The binder covers a surface of its target, a DUF4469 domain-containing protein, made of several strands, a short helix rich in methionine and isoleucine, and neighboring loops that carry some charged side chains.

Target sequence: MSVYSQTTVEPEFIGECMVLKNDQSTVLLEKHMTQTRSAMNAGMIITGFGSMKSKLQIEGCCSATKLKPGEDIQFIVRAVDNNTDPMAIIKIFEFDSNKKFRRAELASVNSFGTTKTNKLHYLNFSGKKYGQSSYLITLKDKQPGEYGITVTNPNSLDEKSTIIATFSIL

The starting design, a helical minibinder of 84 residues: SLDEKIEANRGALLAIIFRLENADPTDGELRFFIRFNKKVKRYLEELRRTGAASSPQSKWLARRLQRVADDVSALIREAERRRQ

Predicted structure:
Amino acid sequence: MSVYSQTTVEPEFIGECMVLKNDQSTVLLEKHMTQTRSAMNAGMIITGFGSMKSKLQIEGCCSATKLKPGEDIQFIVRAVDNNTDPMAIIKIFEFDSNKKFRRAELASVNSFGTTKTNKLHYLNFSGKKYGQSSYLITLKDKQPGEYGITVTNPNSLDEKSTIIATFSIL
Amino acid sequence: SLDEKIEANRGALLAIIFRLENADPTDGELRFFIRFNKKVKRYLEELRRTGAASSPQSKWLARRLQRVADDVSALIREAERRRQ
């Protein structure tokens, strides 16, 4: 006996993300295009010795998509294809937010040139193939906050810009 | 992990590119950019010499980092010319 499968619904462009709700409906997340910026302390500016941080920044305090931690939180994430481990190409991270901006420190570099990533802000998730070029992501960490999703695009012609899909957890 | 380290270095160099393209750096900043970019290039040489970036994904990430480091070198040379 054959069972008729549901039709998959994939985001149209690489880097786009949809929330997959329990009723199987989807909602496309807001996306923002931004560039990685530097923040340097006074010592670095004056002497060349100090620290530099690389950061992402987007306008506004909050995503319009607000998710509840008491429910399963799943995303459909469009990539170039779905043949690579999603843990290697999809990053979900928490912003530091205020009334005007959402910011995320991606890395810091000390005076000796040693680079550290701000890995403690990355959320854990599981993922599997979905459709032709997407992943079904199930979020494991569900703390209140403002979050971004990025997808590595090996075909991108603009290596300086980052597309960030956003969501909130209440 | 190796891939996370490669990408953290690339993110830092992208932040340097943004700074160099949008403002004249101070002498201190420029000295740091030169020092850091040289360290990243030495790291990339070490990866090639040791074969540590062995998977197709790690090799791709390393090539991407190399391109950004080369772009930073070009921008540093341009900034140095403007100071003469």
């Amino acid at each position: 006996m054959s069972v008729y499968s549901q039709t998959t619904v994939e985001p149209e462009f690489i880097g786009e993300c949809m929330v997959l709700k329990n009723d199987q409906s989807t909602v496309l997340l807001e996306k923002h295009m931004t560039q990685t910026r530097s923040a340097m302390n006074a010592g670095m500016i004056i002497t060349g010795f100090g620290s530099m941080k690389s950061k992402l920044q987007i306008e506004g305090c909050c995503s319009a998509t607000k998710l509840k931690p008491g429910e399963d939180i799943q995303f459909i994430v469009r990539a170039v294809d779905n043949n690579t481990d999603p843990m290697a190409i999809i990053k979900i991270f928490e912003f530091d937010s205020n009334k005007k901006f959402r910011r995320a420190e991606l890395a810091s570099v000390n005076s000796f040139g040693t680079t550290k990533t701000n890995k403690l802000h990355y959320l854990n998730f599981s993922g599997k193939k979905y459709g032709q070029s997407s992943y079904l992501i199930t979020l494991k960490d569900k703390q209140p906050g403002e979050y971004g999703i990025t997808v590595t695009n090996p075909n991108s012609l603009d290596e300086k810009s980052t597309i960030i899909a956003t969501f909130s957890i209440l | 992990s190796l891939d996370e380290k490669i990408e953290a270095n690339r993110g830092a160099l992208l932040a340097i590119i943004f700074r160099l393209e949008n403002a004249d750096p101070t002498d201190g900043e420029l000295r740091f950019f030169i020092r850091f970019n040289k360290k990243v290039k030495r790291y990339l040489e070490e990866l090639r010499r040791t074969g540590a970036a062995s998977s197709p994904q790690s090799k791709w990430l390393a090539r991407r980092l190399q391109r950004v480091a080369d772009d930073v070198s070009a921008l540093i040379r341009e900034a140095e010319r403007r100071r003469q």

All structures and binding outcomes here are computed predictions, and none has been measured in an experiment. Changes refer to binder positions, and each mutant is built on and compared with the working design, the best so far.

Problem: Is I16R/E29R/R35Q predicted to reduce binding to the target?

Solution: Yes, sharply, and no reliable complex emerges. In the starting binder, Ile16 on helix 1 rests against target Met52. On helix 2, Glu29 lies against target Met40 and Ile45, and Arg35 hydrogen-bonds to the backbone of target Gly48 and Ser111. The new arginines may suit this nonpolar patch poorly, and glutamine may miss the bonds, but these effects cannot be separated.

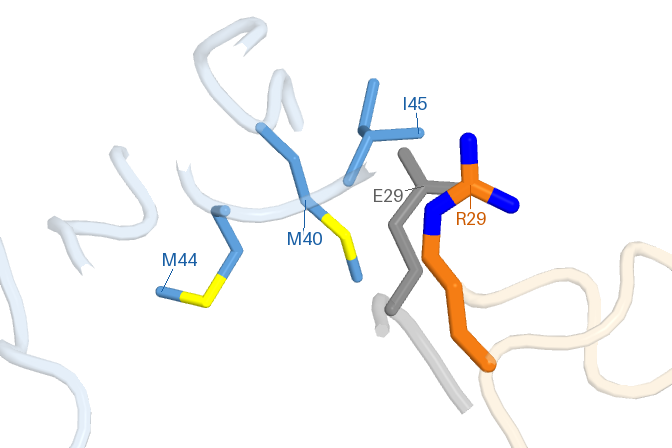
E29R beside target Met40, Met44 and Ile45, with the old side chain gray, the new one orange and target residues blue. Each close-up shows one of several predicted models, with close polar atoms joined by dashes; the description keeps to bonds found in a majority of the models.

Problem: Can A12I/L14K be regarded as beneficial for predicted engagement of the target?

Solution: No, it is inconsequential and is not kept. On helix 1, Ile12 reaches target Ala107, Ser108 and Val109, where alanine only grazes the surface. Binder Lys14 retains leucine's contact with target Lys160, touches Thr36 and hydrogen-bonds to Thr162. Losses elsewhere, including the bond from binder Asn9 to target Thr115, may offset these gains.

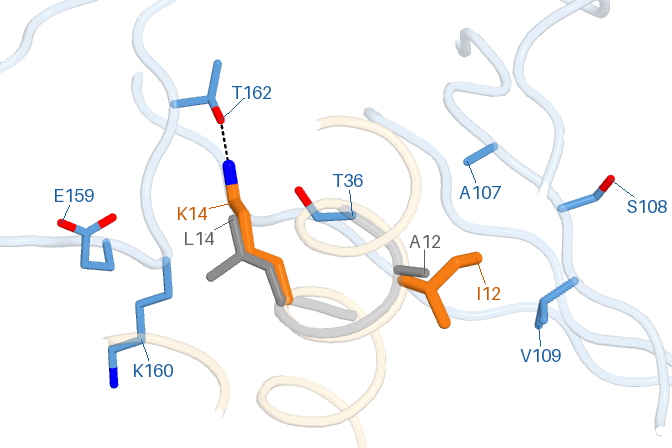
A12I/L14K with target Thr36, Ala107, Ser108, Val109, Lys160 and Thr162.

Problem: Is the A12V/T26V/R31M mutant predicted to bind the target more strongly?

Solution: No, it is predicted to bind far more weakly and cannot be placed with confidence. Binder Thr26, in a loop, and Arg31, on helix 2, normally hydrogen-bond to the backbone of target Ile45 and Thr47, respectively. Valine and methionine side chains cannot form such bonds, a plausible cause, although A12V may contribute.

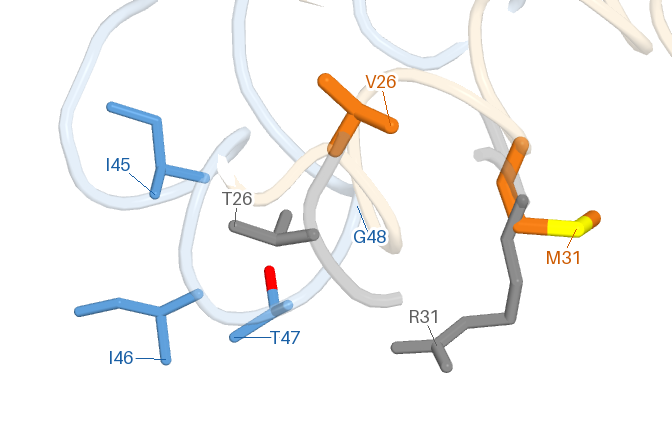
T26V/R31M overlaid on the working design's pose, near target Ile45 through Gly48.

Problem: Is A15Y expected to make this a better binder?

Solution: No, a much worse one, with no convincing modelled complex. Binder Ala15, on helix 1, nestles against target Thr36, Arg37, Ser38 and Ser54. A space that suits a methyl group probably has no room for a tyrosine ring.

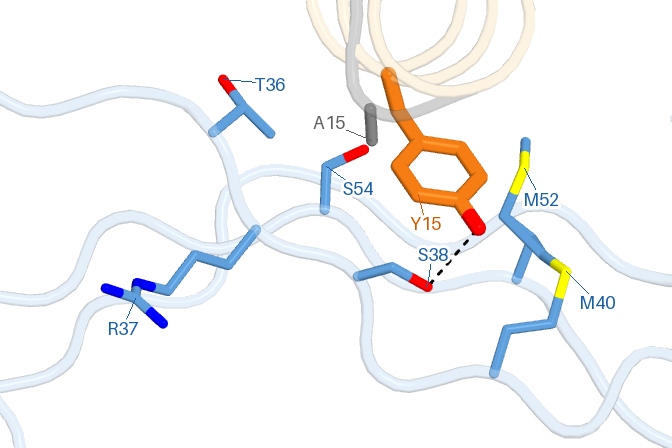
A15Y among target Thr36, Arg37, Ser38 and Ser54.

Problem: Does A8M/L14K/R64N reduce predicted binding?

Solution: Yes, it reduces it. Binder Ala8 and Arg64 hardly meet the target, whereas Met8 on helix 1 lies along target Thr115 through Thr117, and Asn64 on helix 3 touches target Pro154. Binder Lys14 hydrogen-bonds to target Thr162 and the Glu159 backbone. The salt bridge from binder Glu4 to target Lys119 disappears, but with so much gained, the contacts do not clearly explain the decline.

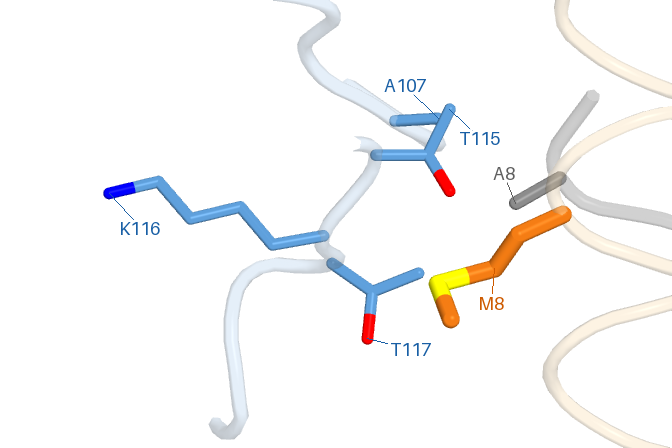
A8M with target Ala107, Thr115, Lys116 and Thr117.

Problem: Can R10F/E29D be regarded as beneficial for modelled engagement?

Solution: No, it is detrimental. On helix 1, Phe10 leans on target Glu159, which arginine only brushes, but binder Asp29 nearly loses touch with target Met40 and Ile45. Binder Asn9 and Ala15 also lose contacts, while other helix 1 residues gain some. The shortened side chain at position 29 is a reasonable suspect.

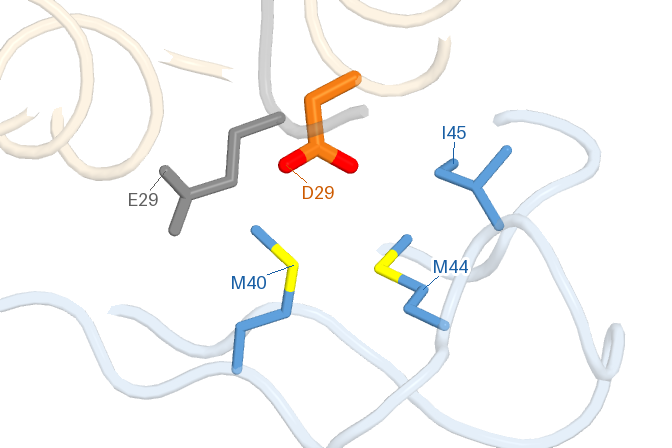
The E29D change of R10F/E29D, with target Met40, Met44 and Ile45.

Problem: Is the mutant with E29D alone predicted to bind more strongly?

Solution: No, its computed binding is far weaker, with no dependable placement. Aspartate keeps glutamate's charge but is one methylene shorter, so it probably offers target Met40 and Ile45 less nonpolar surface. Why the loss is milder alongside R10F is unclear.

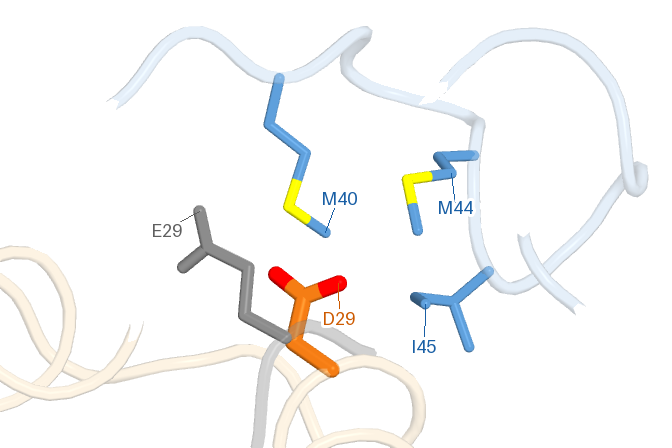
E29D alone, with target Met40, Met44 and Ile45.

Problem: Does L14P/I16Q/E21R make this a better binder in the prediction?

Solution: No, a far worse one, whose position on the target is uncertain. Each change carries a risk for helix 1: proline, replacing the leucine beside target Lys160, can break the helix, glutamine puts a polar group against target Met52, and arginine reverses the charge that lets binder Glu21 pair with target Lys160.

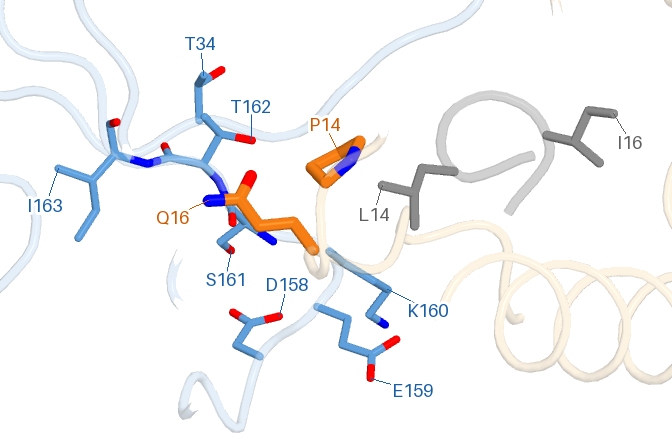
L14P/I16Q overlaid on the working design's pose, with target Thr34 and Asp158 through Ile163.

Problem: Is F18N/F36T/V68A predicted to reduce binding?

Solution: No, it increases predicted binding and becomes the working design. On helix 1, Asn18 replaces a ring lying against target Gln35 and Arg37 with a hydrogen bond to Gln35, which may suit this polar spot better. On helix 2, Thr36 keeps phenylalanine's contact with target Val109 but loses Gly113. On helix 3, Ala68 gives up a faint touch on target Glu159. Binder Gly11 also gains a backbone hydrogen bond to target Ser54. No single change can take the credit.

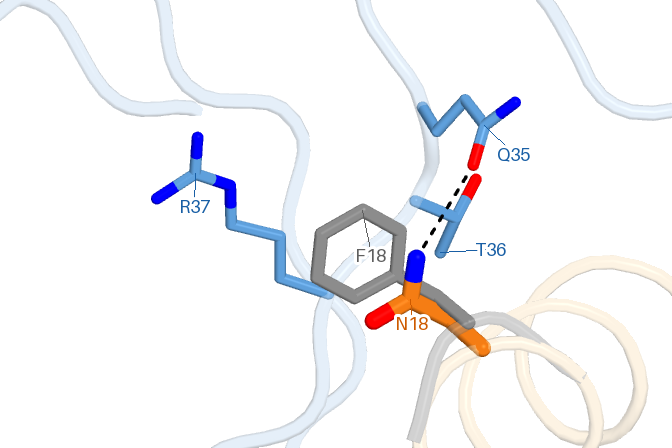
F18N with target Gln35, Thr36 and Arg37.

Problem: Can R19A/K39G be regarded as beneficial for predicted engagement?

Solution: No, it is highly detrimental, leaving no trustworthy complex. Binder Arg19, on helix 1, covers target Met40. Binder Lys39, on helix 2, lies along target Phe112 and Gly113 and hydrogen-bonds to the Phe112 backbone and Thr114. Removing both long side chains presumably forfeits these contacts, and glycine may also loosen the helix.

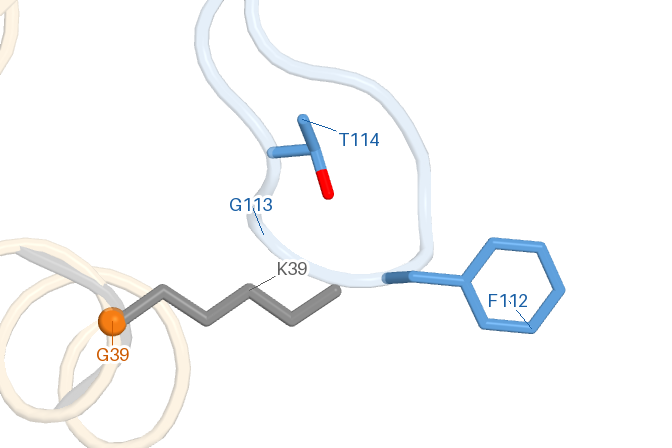
K39G overlaid on the working design's pose, near target Phe112, Gly113 and Thr114.

Problem: Is the E29M mutant predicted to bind more strongly?

Solution: Yes, it appears to, and E29M joins the working design. Methionine meets the same target residues as glutamate, Met40 and Ile45, so the gain probably comes from chemistry: it keeps the reach without placing a charge against nonpolar groups. That reading also fits the poor results with short, charged aspartate and with the mutant carrying arginine here.

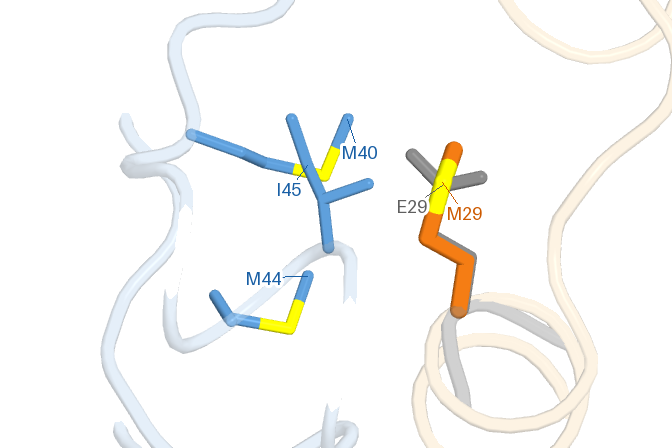
E29M with target Met40, Met44 and Ile45.

Problem: Is F33R/Q57M/R67Y expected to make this a better binder?

Solution: No, a much worse one, with no credible fit to the target. On helix 2, Phe33 rests against target Met40, where arginine would introduce a charge. On helix 3, Gln57 hydrogen-bonds to the backbone of target Ala88 and Arg67 forms a salt bridge with target Glu159, interactions their replacements cannot reproduce. Any of the three changes could be responsible.

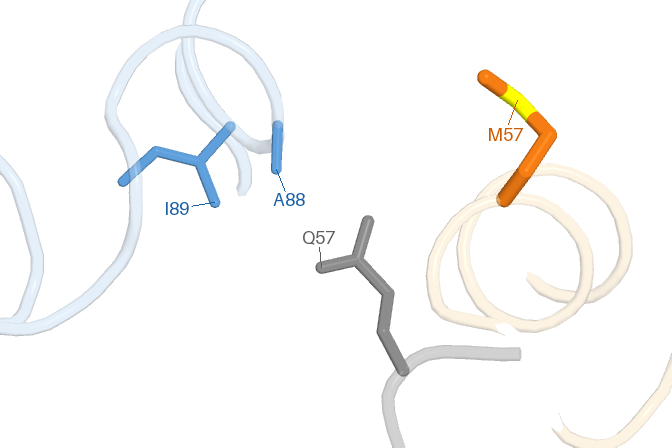
Q57M overlaid on the working design's pose, near target Ala88 and Ile89.

Problem: Does N18G reduce modelled binding?

Solution: Yes, it reduces it. Binder Gly18 loses asparagine's hydrogen bond to target Gln35 and makes no lasting contact in its place. This suggests the bond is useful, though glycine's flexibility may also destabilize helix 1.

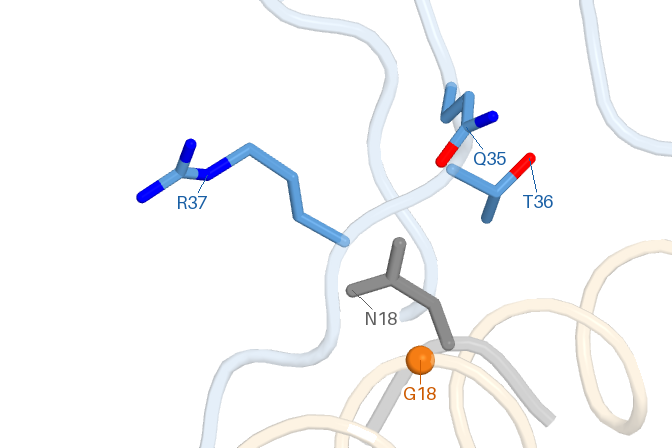
N18G with target Gln35, Thr36 and Arg37.

Problem: Can G28S be regarded as beneficial for predicted engagement?

Solution: No, it is detrimental. Binder Gly28, on helix 2, skims target Ile45 through Gly48. Serine touches target Thr47 and hydrogen-bonds to the Ile46 backbone, but binder Arg31 and Arg35 lose their bonds to the backbone of target Thr47 and Gly48. Even this small side chain may crowd the target enough to disrupt the neighboring bonds.

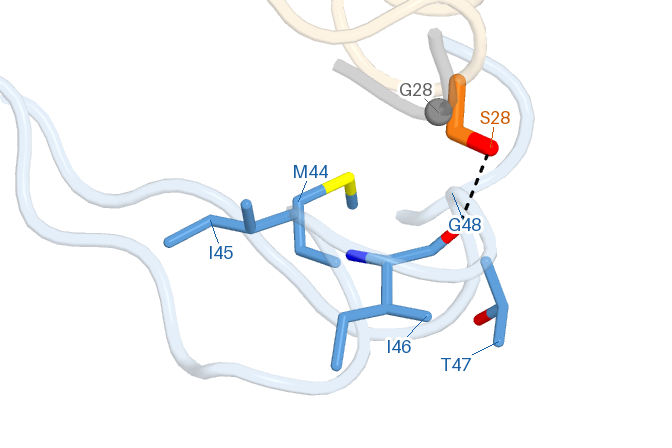
G28S with target Met44 through Gly48.

Problem: Is the G11N/T36F mutant predicted to bind more strongly?

Solution: Yes, it appears to, and both changes enter the working design. On helix 1, Asn11 keeps glycine's backbone hydrogen bond to target Ser54 and adds a contact with target Leu106. On helix 2, the restored Phe36 again spans target Val109 and Gly113. Both cover more surface, and either could account for the gain.

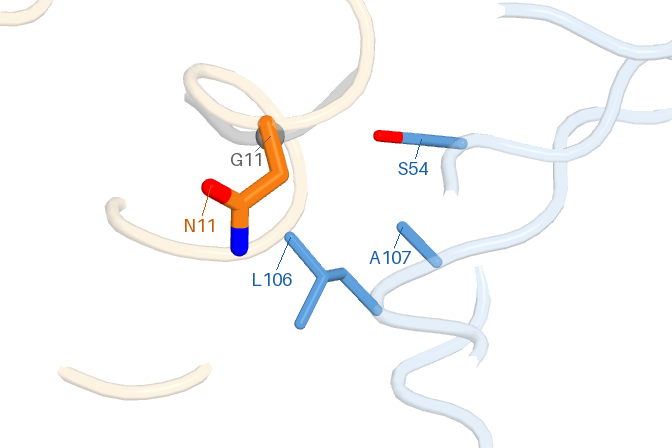
G11N with target Ser54, Leu106 and Ala107.

Problem: Does A15K/F36I/R67H make this a better binder in the prediction?

Solution: No, a far worse one, which cannot be reliably positioned. Lysine, like tyrosine, is probably too large where binder Ala15 meets target Ser38 and Ser54. Isoleucine may also cover target Val109 and Gly113 less well than binder Phe36, and histidine is unlikely to preserve the salt bridge from binder Arg67 to target Glu159.

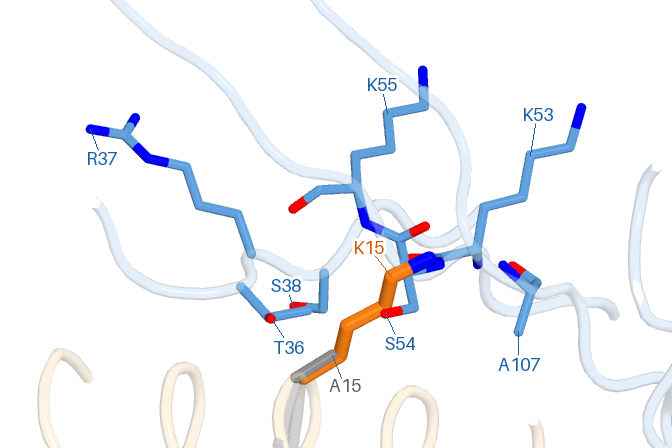
A15K overlaid on the working design's pose, near target Thr36, Arg37, Ser38 and Ser54.

The best design overall carries G11N/F18N/E29M/V68A, with position 36 back at its original phenylalanine. It is predicted to bind far better than the starting design, through a confidently modelled interface.

Final sequence: SLDEKIEANRNALLAIINRLENADPTDGMLRFFIRFNKKVKRYLEELRRTGAASSPQSKWLARRLQRAADDVSALIREAERRRQ

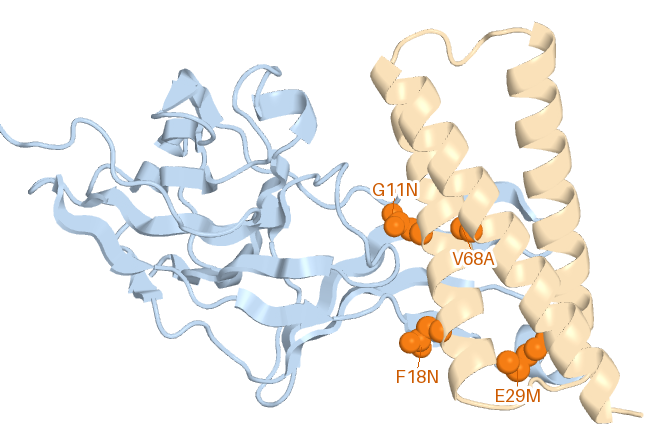
The whole final complex, with the target pale blue, the binder pale orange and side chains that differ from the start as orange spheres.

The predictions favor a binder that covers target Met40, Met44, Ile45, Met52 and Val109 with nonpolar side chains, supplied here by binder Ile16, Met29, Phe32, Phe33 and Phe36, with the long Arg19 alongside. The clearest evidence is at position 29, where long, uncharged methionine does best among the residues tried. Where the two proteins approach closely, the predictions favor keeping binder Ala15 and Gly28 small.

Around this center they favor matched polar groups. Binder Asn18 hydrogen-bonds to target Gln35, binder Thr26, Arg31, Arg35 and Lys39 bond to the target's backbone, and binder Glu21 and Arg67 pair with target Lys160 and Glu159, respectively. Apart from Asn18, these residues are changed only in combinations, so their individual importance is inferred.

The changes to avoid, by these predictions, are bulk at positions 15 and 28, a shortened side chain at 29, new charges against the nonpolar patch, proline or glycine in place of helical contact residues, and new contacts that come at the expense of existing hydrogen bonds.